Side-chain changes in a minibinder against Psychrobacter 7,8-dihydroneopterin aldolase

The binder covers a patch of Psychrobacter 7,8-dihydroneopterin aldolase made up of a short helix, neighbouring strands and loops. The helix presents an aspartate, a tryptophan and an alanine, with an isoleucine just beyond it, while the strands and loops add glutamine, proline and threonine side chains.

Target sequence: MNSADKVIIKGLKVQAVIGVFDWERAIEQPLVIDVTMTTDITKAGKSDDIADAINYKEVCDDITLWCQQQQAKLIERLAEYIAQGILDKYQTSEVEVTVAKPTAIAEADAVAVQIVRSAS

Starting binder, a helical design of 90 residues: SLAQKLYEKAKKATLKGFRENGLDTKKVEKFLKKLDKEEILISEKIEQLVKMMQKTIKSMEEQGRSKKEINAMKAELAEVEALLKEAEAQ

Here is the predicted structure of the unmutated complex.
């Protein structure tokens, strides 16, 4: 199976409401988001034209807004929402989303979910 | 009751921690009003305050807040933890 080029956002930090407990709904907690978008970057690489590239700044702004608007209970739900939003808005055939919650378990650096979703 | 007095002290320490560190208290106060009405043990109510403060401290560390701010919040957490232990002994 052929691999495609990737655009990678690593370590995007977001403060958002996340979690199931009532007391979690009252505070913001840090989330760390990684995204890998499978997309052909050949055209942008040849043209040097921003119109031919994925606007990764816009992707980061969208992810931040989605996390803050969703106020999700589960990081699984948030990962799914981000993946679908990227597939809907950007030219990518496949997206890998990791949502990490550093505050989830005191003894751990983070608990994270990682999903892969493809365009249909 | 003694249990209720412990809870009131725990709420006061919690709000003091948030307020003195410039953190938003509006959502916390709304949560506390809801917690007041819950029909659960006082120790369970205080335990939720401990968990909230613990997560807040970790968030402050991730944000790069000063050691002075973090230690001030930890001091209030220690008071709430002591009140929890006392409430659990009831």

All structures and binding outcomes described here come from computation, not experiment. Each round makes one change to the parent, meaning the best design up to that point, and is judged against it.

Round 1. Q63H is predicted to impair binding severely. In the parent, Gln63 of the binder's third helix rests against Gln15 on a target strand. With histidine there, the binder cannot be placed on the target with confidence, so there are no reliable new contacts to compare. The rigid ring may fit poorly where the flexible amide does well. Gln63 stays.

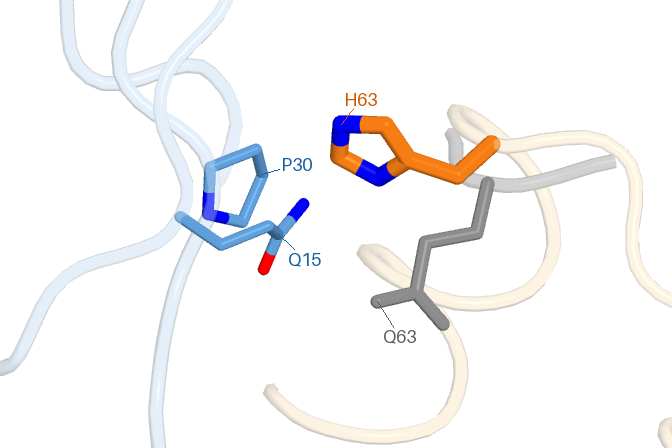
Q63H, overlaid on the parent's pose near target Gln15 and Pro30, with the old side chain in gray, the new one in orange and target residues in blue. Only one of the repeated predictions is pictured each time, with dashes for its possible hydrogen bonds; the discussion ignores those that don't recur across predictions.

Round 2. K58I is expected to help, and the variant becomes the parent. Lys58, in the binder's third helix, hydrogen-bonds to the target backbone at Pro102 and Ala108 and lies against Thr103. Isoleucine gives up the hydrogen bonds and keeps the Thr103 contact. Exposed hydrogen bonds compete with water and often contribute little, so a compact nonpolar side chain may cover this loop at lower cost than a flexible, charged one.

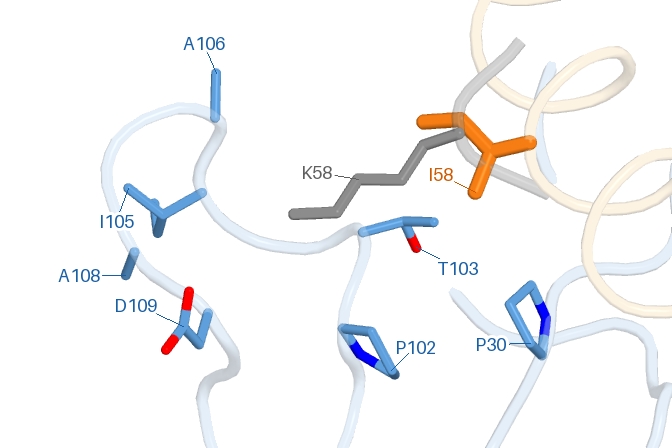
K58I beside target Pro30 and the segment containing Pro102, Thr103 and Ala108.

Round 3. K27S is expected to hurt badly. Lys27, in the binder's second helix, leans on target Ala26, and the serine variant has no dependable modelled placement. Lysine has a long hydrocarbon stem that serine lacks, and losing that reach is a plausible, though unconfirmed, cause. The parent keeps Lys27.

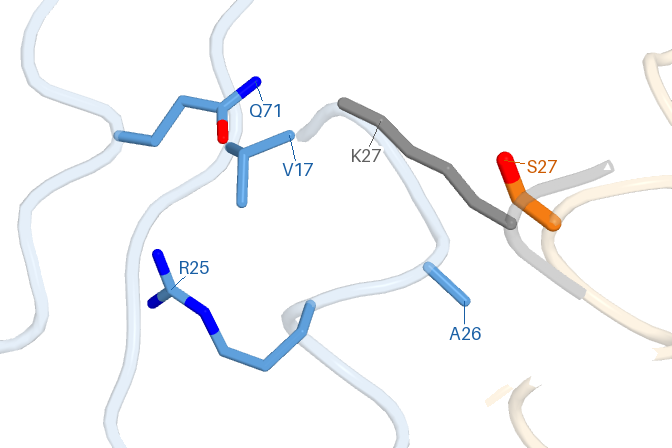
K27S with target Val17, Arg25, Ala26 and Gln71.

Round 4. F18I impairs predicted binding and is set aside. Phe18 extends from the binder's first helix to target Ile27, whereas isoleucine at this position makes no lasting contact with the target. Both side chains are hydrophobic, which suggests that the length of the phenylalanine is what lets it bridge the gap.

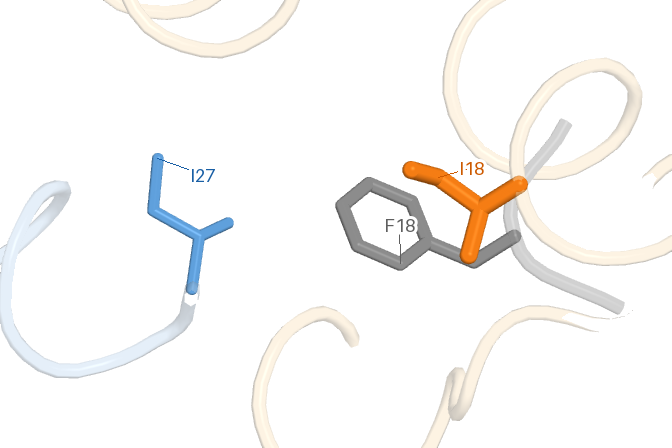
F18I and target Ile27.

Round 5. T56W is predicted to impair binding. Thr56, in the binder's third helix, only grazes target Ile27, while tryptophan lies against both Ile27 and Glu28. The added contact does not explain the result, although fitting so large a ring beside this loop may carry a cost in strain. Thr56 is retained.

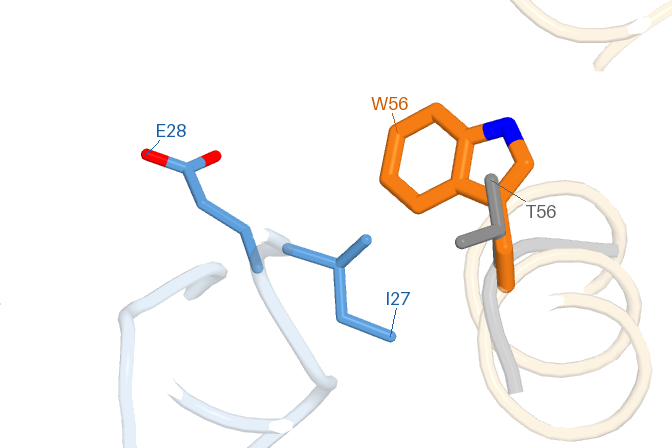
T56W next to target Ile27 and Glu28.

Round 6. K51L is predicted to improve binding and is carried forward. This position in the binder's third helix sits against target Trp23 both before and after the change. Because the partner is the same, the gain may come from covering the indole ring without drawing a positive charge to the edge of the interface.

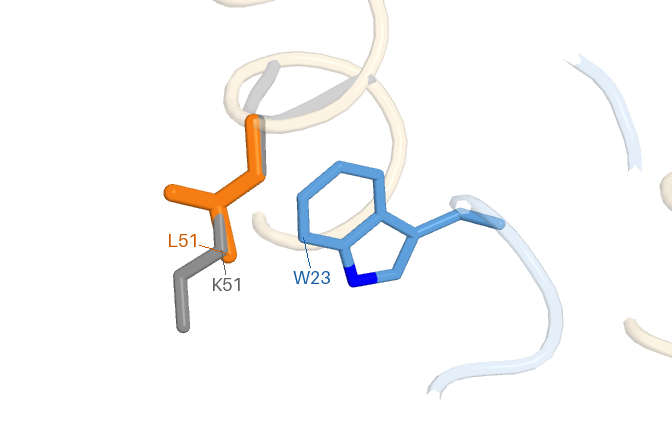
K51L alongside target Trp23.

Round 7. E62F leaves predicted binding about the same, so the parent keeps Glu62. The glutamate, in the binder's third helix, touches target Pro30, and phenylalanine spreads across Lys13, Pro30, Val32 and Pro102. An aromatic ring seems chemically suited to these largely nonpolar surfaces, but the wider contact brings no clear advantage in this parent.

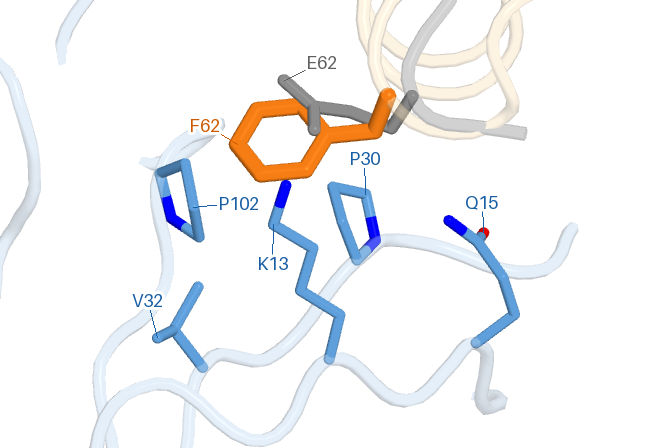
E62F among target Lys13, Gln15, Pro30, Val32 and Pro102.

Round 8. K55A is expected to help, giving a new parent. Lys55, in the binder's third helix, contacts target Trp23, Gln29 and Thr103 and donates a hydrogen bond to the Thr103 backbone. Alanine loses that bond yet still meets the same residues. A methyl group is apparently enough to fill this space, and it probably avoids the cost of confining a lysine and stripping water from its charge.

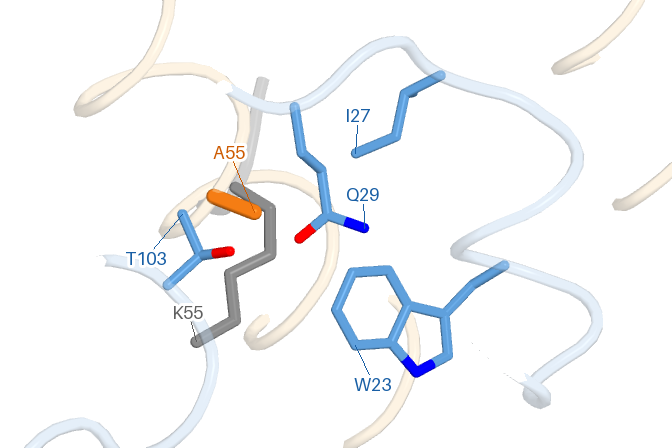
K55A with target Trp23, Ile27, Gln29 and Thr103.

Round 9. V28Y is predicted to impair binding greatly and is dropped. Val28, in the binder's second helix, makes only glancing contact with target Ala26 and Ile27. Tyrosine finds no stable partner on the target, and binder Lys34 also stops packing against target Asp22. That loss further along the helix suggests that the bulky ring disturbs how the whole helix sits.

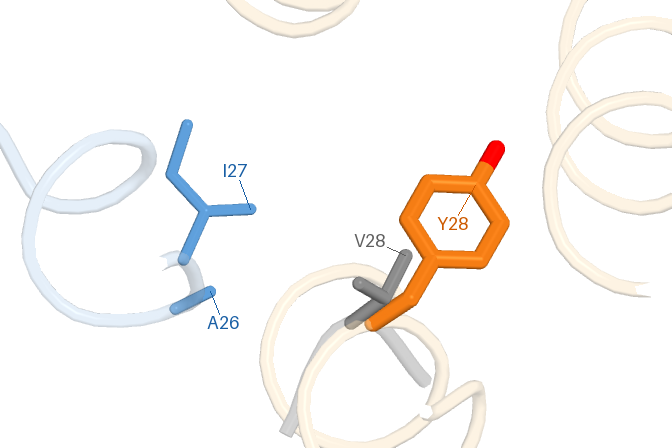
V28Y near target Ala26 and Ile27.

Round 10. E62F, now made in the parent carrying Ala55, is predicted to improve binding and is kept. As in round 7, glutamate reaches only target Pro30, while phenylalanine covers Lys13, Pro30, Val32 and Pro102. Burial of this patch is the likely source of the gain. The two parents differ only by K55A, so the benefit may depend on the smaller residue at binder position 55, but the contacts of Phe62 do not explain the difference.

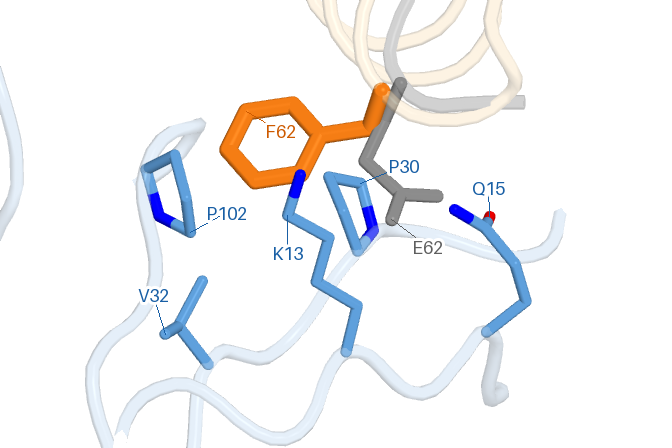
E62F in the Ala55 parent, with target Lys13, Gln15, Pro30, Val32 and Pro102.

Round 11. I58E is expected to hurt, and Ile58 remains. Either side chain lies against target Thr103, so the difference probably comes from the chemistry of that contact. Isoleucine has now outranked both lysine and glutamate here, consistent with a site that prefers a nonpolar group to a charge of either sign.

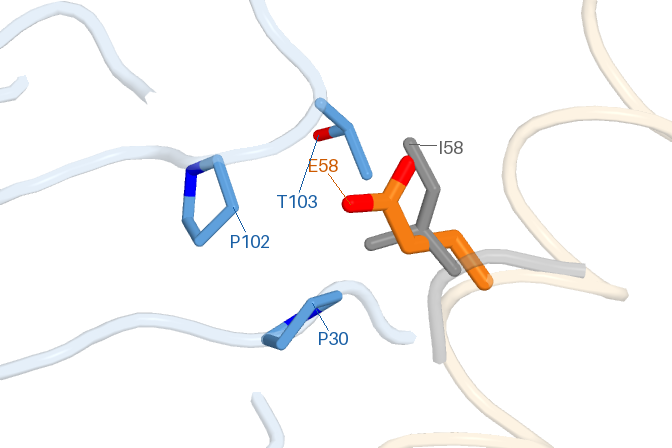
I58E beside target Pro30, Pro102 and Thr103.

Round 12. With V28F, predicted binding is impaired. Binder Val28 brushes target Ala26 and Ile27, whereas phenylalanine brushes only Ala26. The penalty is smaller than for tyrosine in round 9, but neither ring builds a useful contact, which suggests that the position has little room for aromatic bulk. Valine stays.

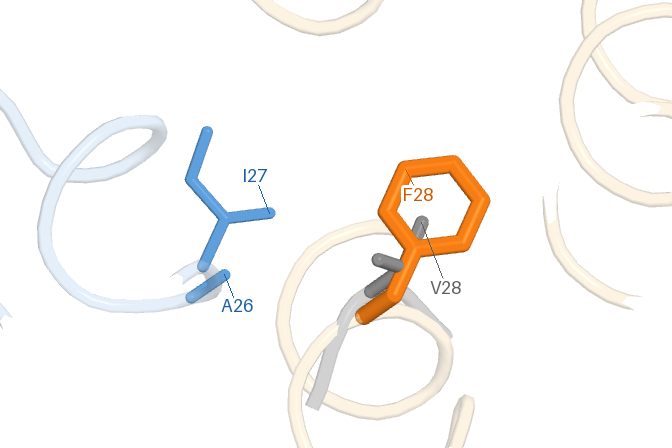
V28F near target Ala26 and Ile27.

Round 13. M52F is expected to hurt substantially and is not adopted. Met52, in the binder's third helix, nestles against target Trp23 and Ile27, and phenylalanine keeps both partners. Elsewhere, however, packing is lost between binder Phe18 and target Ile27, binder Lys34 and target Asp22, and binder Gln48 and target Trp23. The stiff ring may prop the surfaces apart where a flexible methionine lets them close.

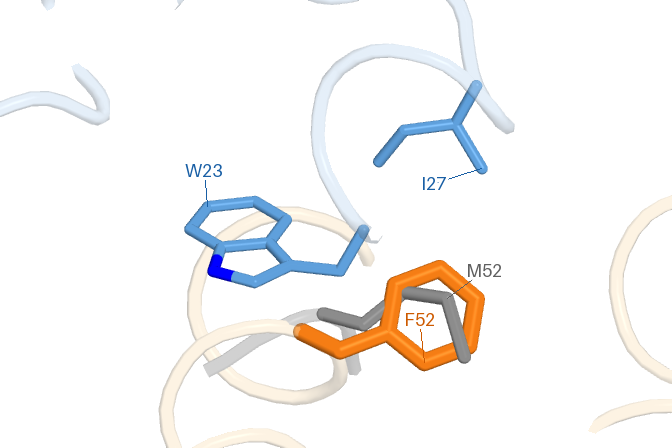
M52F with target Trp23 and Ile27.

Round 14. S59G makes no appreciable difference to predicted binding, and the parent is unchanged. Ser59, in the binder's third helix, forms a hydrogen bond with target Gln15, while glycine only skims Gln15 and Pro30. The bond therefore seems to add little, perhaps because water can replace it.

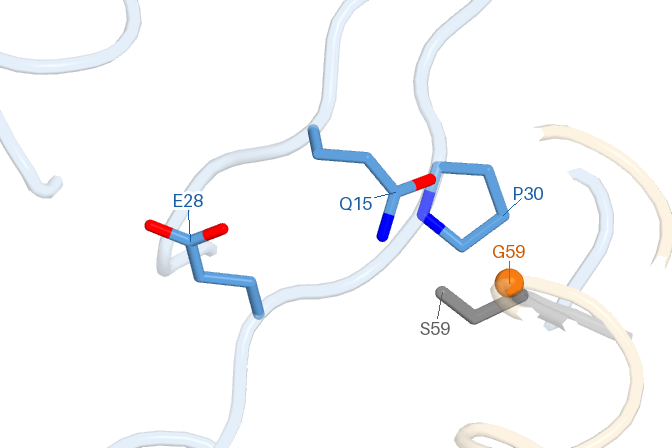
S59G next to target Gln15, Glu28 and Pro30.

Round 15. L51E is expected neither to help nor to hurt, so Leu51 stays. Glutamate keeps the packing against target Trp23 and adds a hydrogen bond to it, which may offset the cost of partly burying a charge. Together with round 6, this suggests that binder position 51 need not be hydrophobic, and that the earlier gain may owe much to removing the lysine.

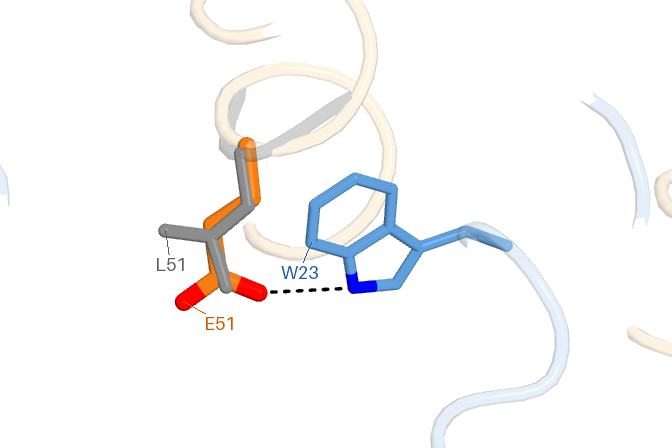
L51E alongside target Trp23.

Round 16. M52W sharply impairs predicted binding. Like methionine, tryptophan contacts target Trp23 and Ile27, and binder Ile58 now reaches target Pro102. However, binder Phe18, Phe31 and Ala55 lose their contacts with target Ile27, Ala26 and Gln29, respectively. As in round 13, an aromatic ring here appears to shift the binder at the expense of the surrounding interface. Met52 is retained.

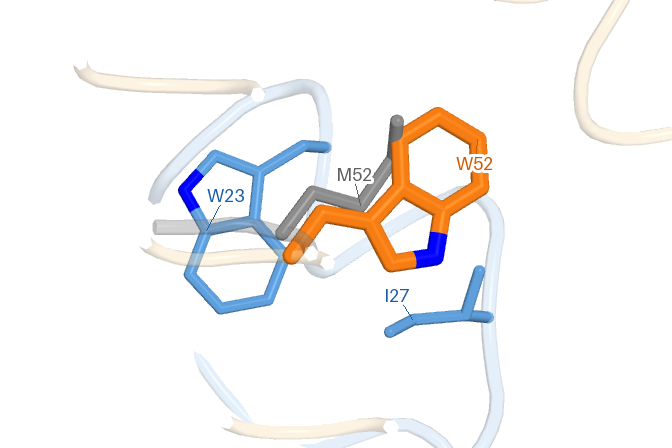
M52W with target Trp23 and Ile27.

Round 17. F31I is expected to hurt severely and is not carried forward. Phe31, in the binder's second helix, spans Asp22, Trp23 and Ala26 of the target helix, and isoleucine keeps only Trp23 and Ala26. Binder Ile58 gains a contact with target Pro102, but binder Phe18 and Met52 both part from target Ile27, and binder Lys27 from target Ala26. The broad ring probably helps set the position from which these other residues reach their partners.

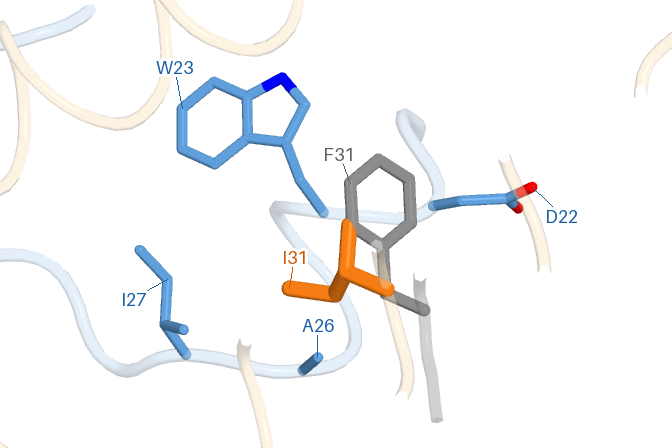
F31I among target Asp22, Trp23, Ala26 and Ile27.

The best design overall is the variant from round 10. It carries K51L+K55A+K58I+E62F and is predicted to bind far better than the starting binder.

Final sequence: SLAQKLYEKAKKATLKGFRENGLDTKKVEKFLKKLDKEEILISEKIEQLVLMMQATIISMEFQGRSKKEINAMKAELAEVEALLKEAEAQ

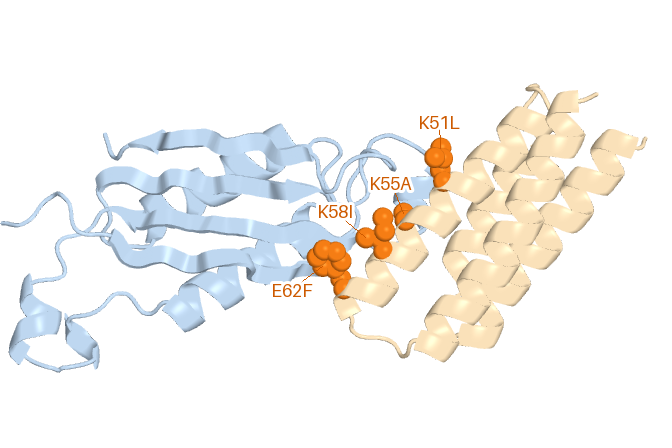
The whole final complex, with the target in pale blue, the binder in pale orange and side chains that differ from the start as orange spheres.

Against this target, the predictions favor a closely fitted nonpolar surface around target Trp23, Ala26 and Ile27. On the binder, that means phenylalanine rather than isoleucine at positions 18 and 31, a flexible methionine at 52 and a small alanine at 55. They also favor nonpolar Ile58 against target Thr103 and, with Ala55 present, aromatic Phe62 over target Lys13, Pro30, Val32 and Pro102. Binder Lys27 and Gln63 are best kept, although only one replacement is tested for each. Binder position 51 does about equally well with leucine or glutamate, and position 59 with serine or glycine. The predictions argue against lysine at binder positions 51, 55 and 58, glutamate at 58, and aromatic bulk at 28, 52 and 56, even where such residues add hydrogen bonds or contacts.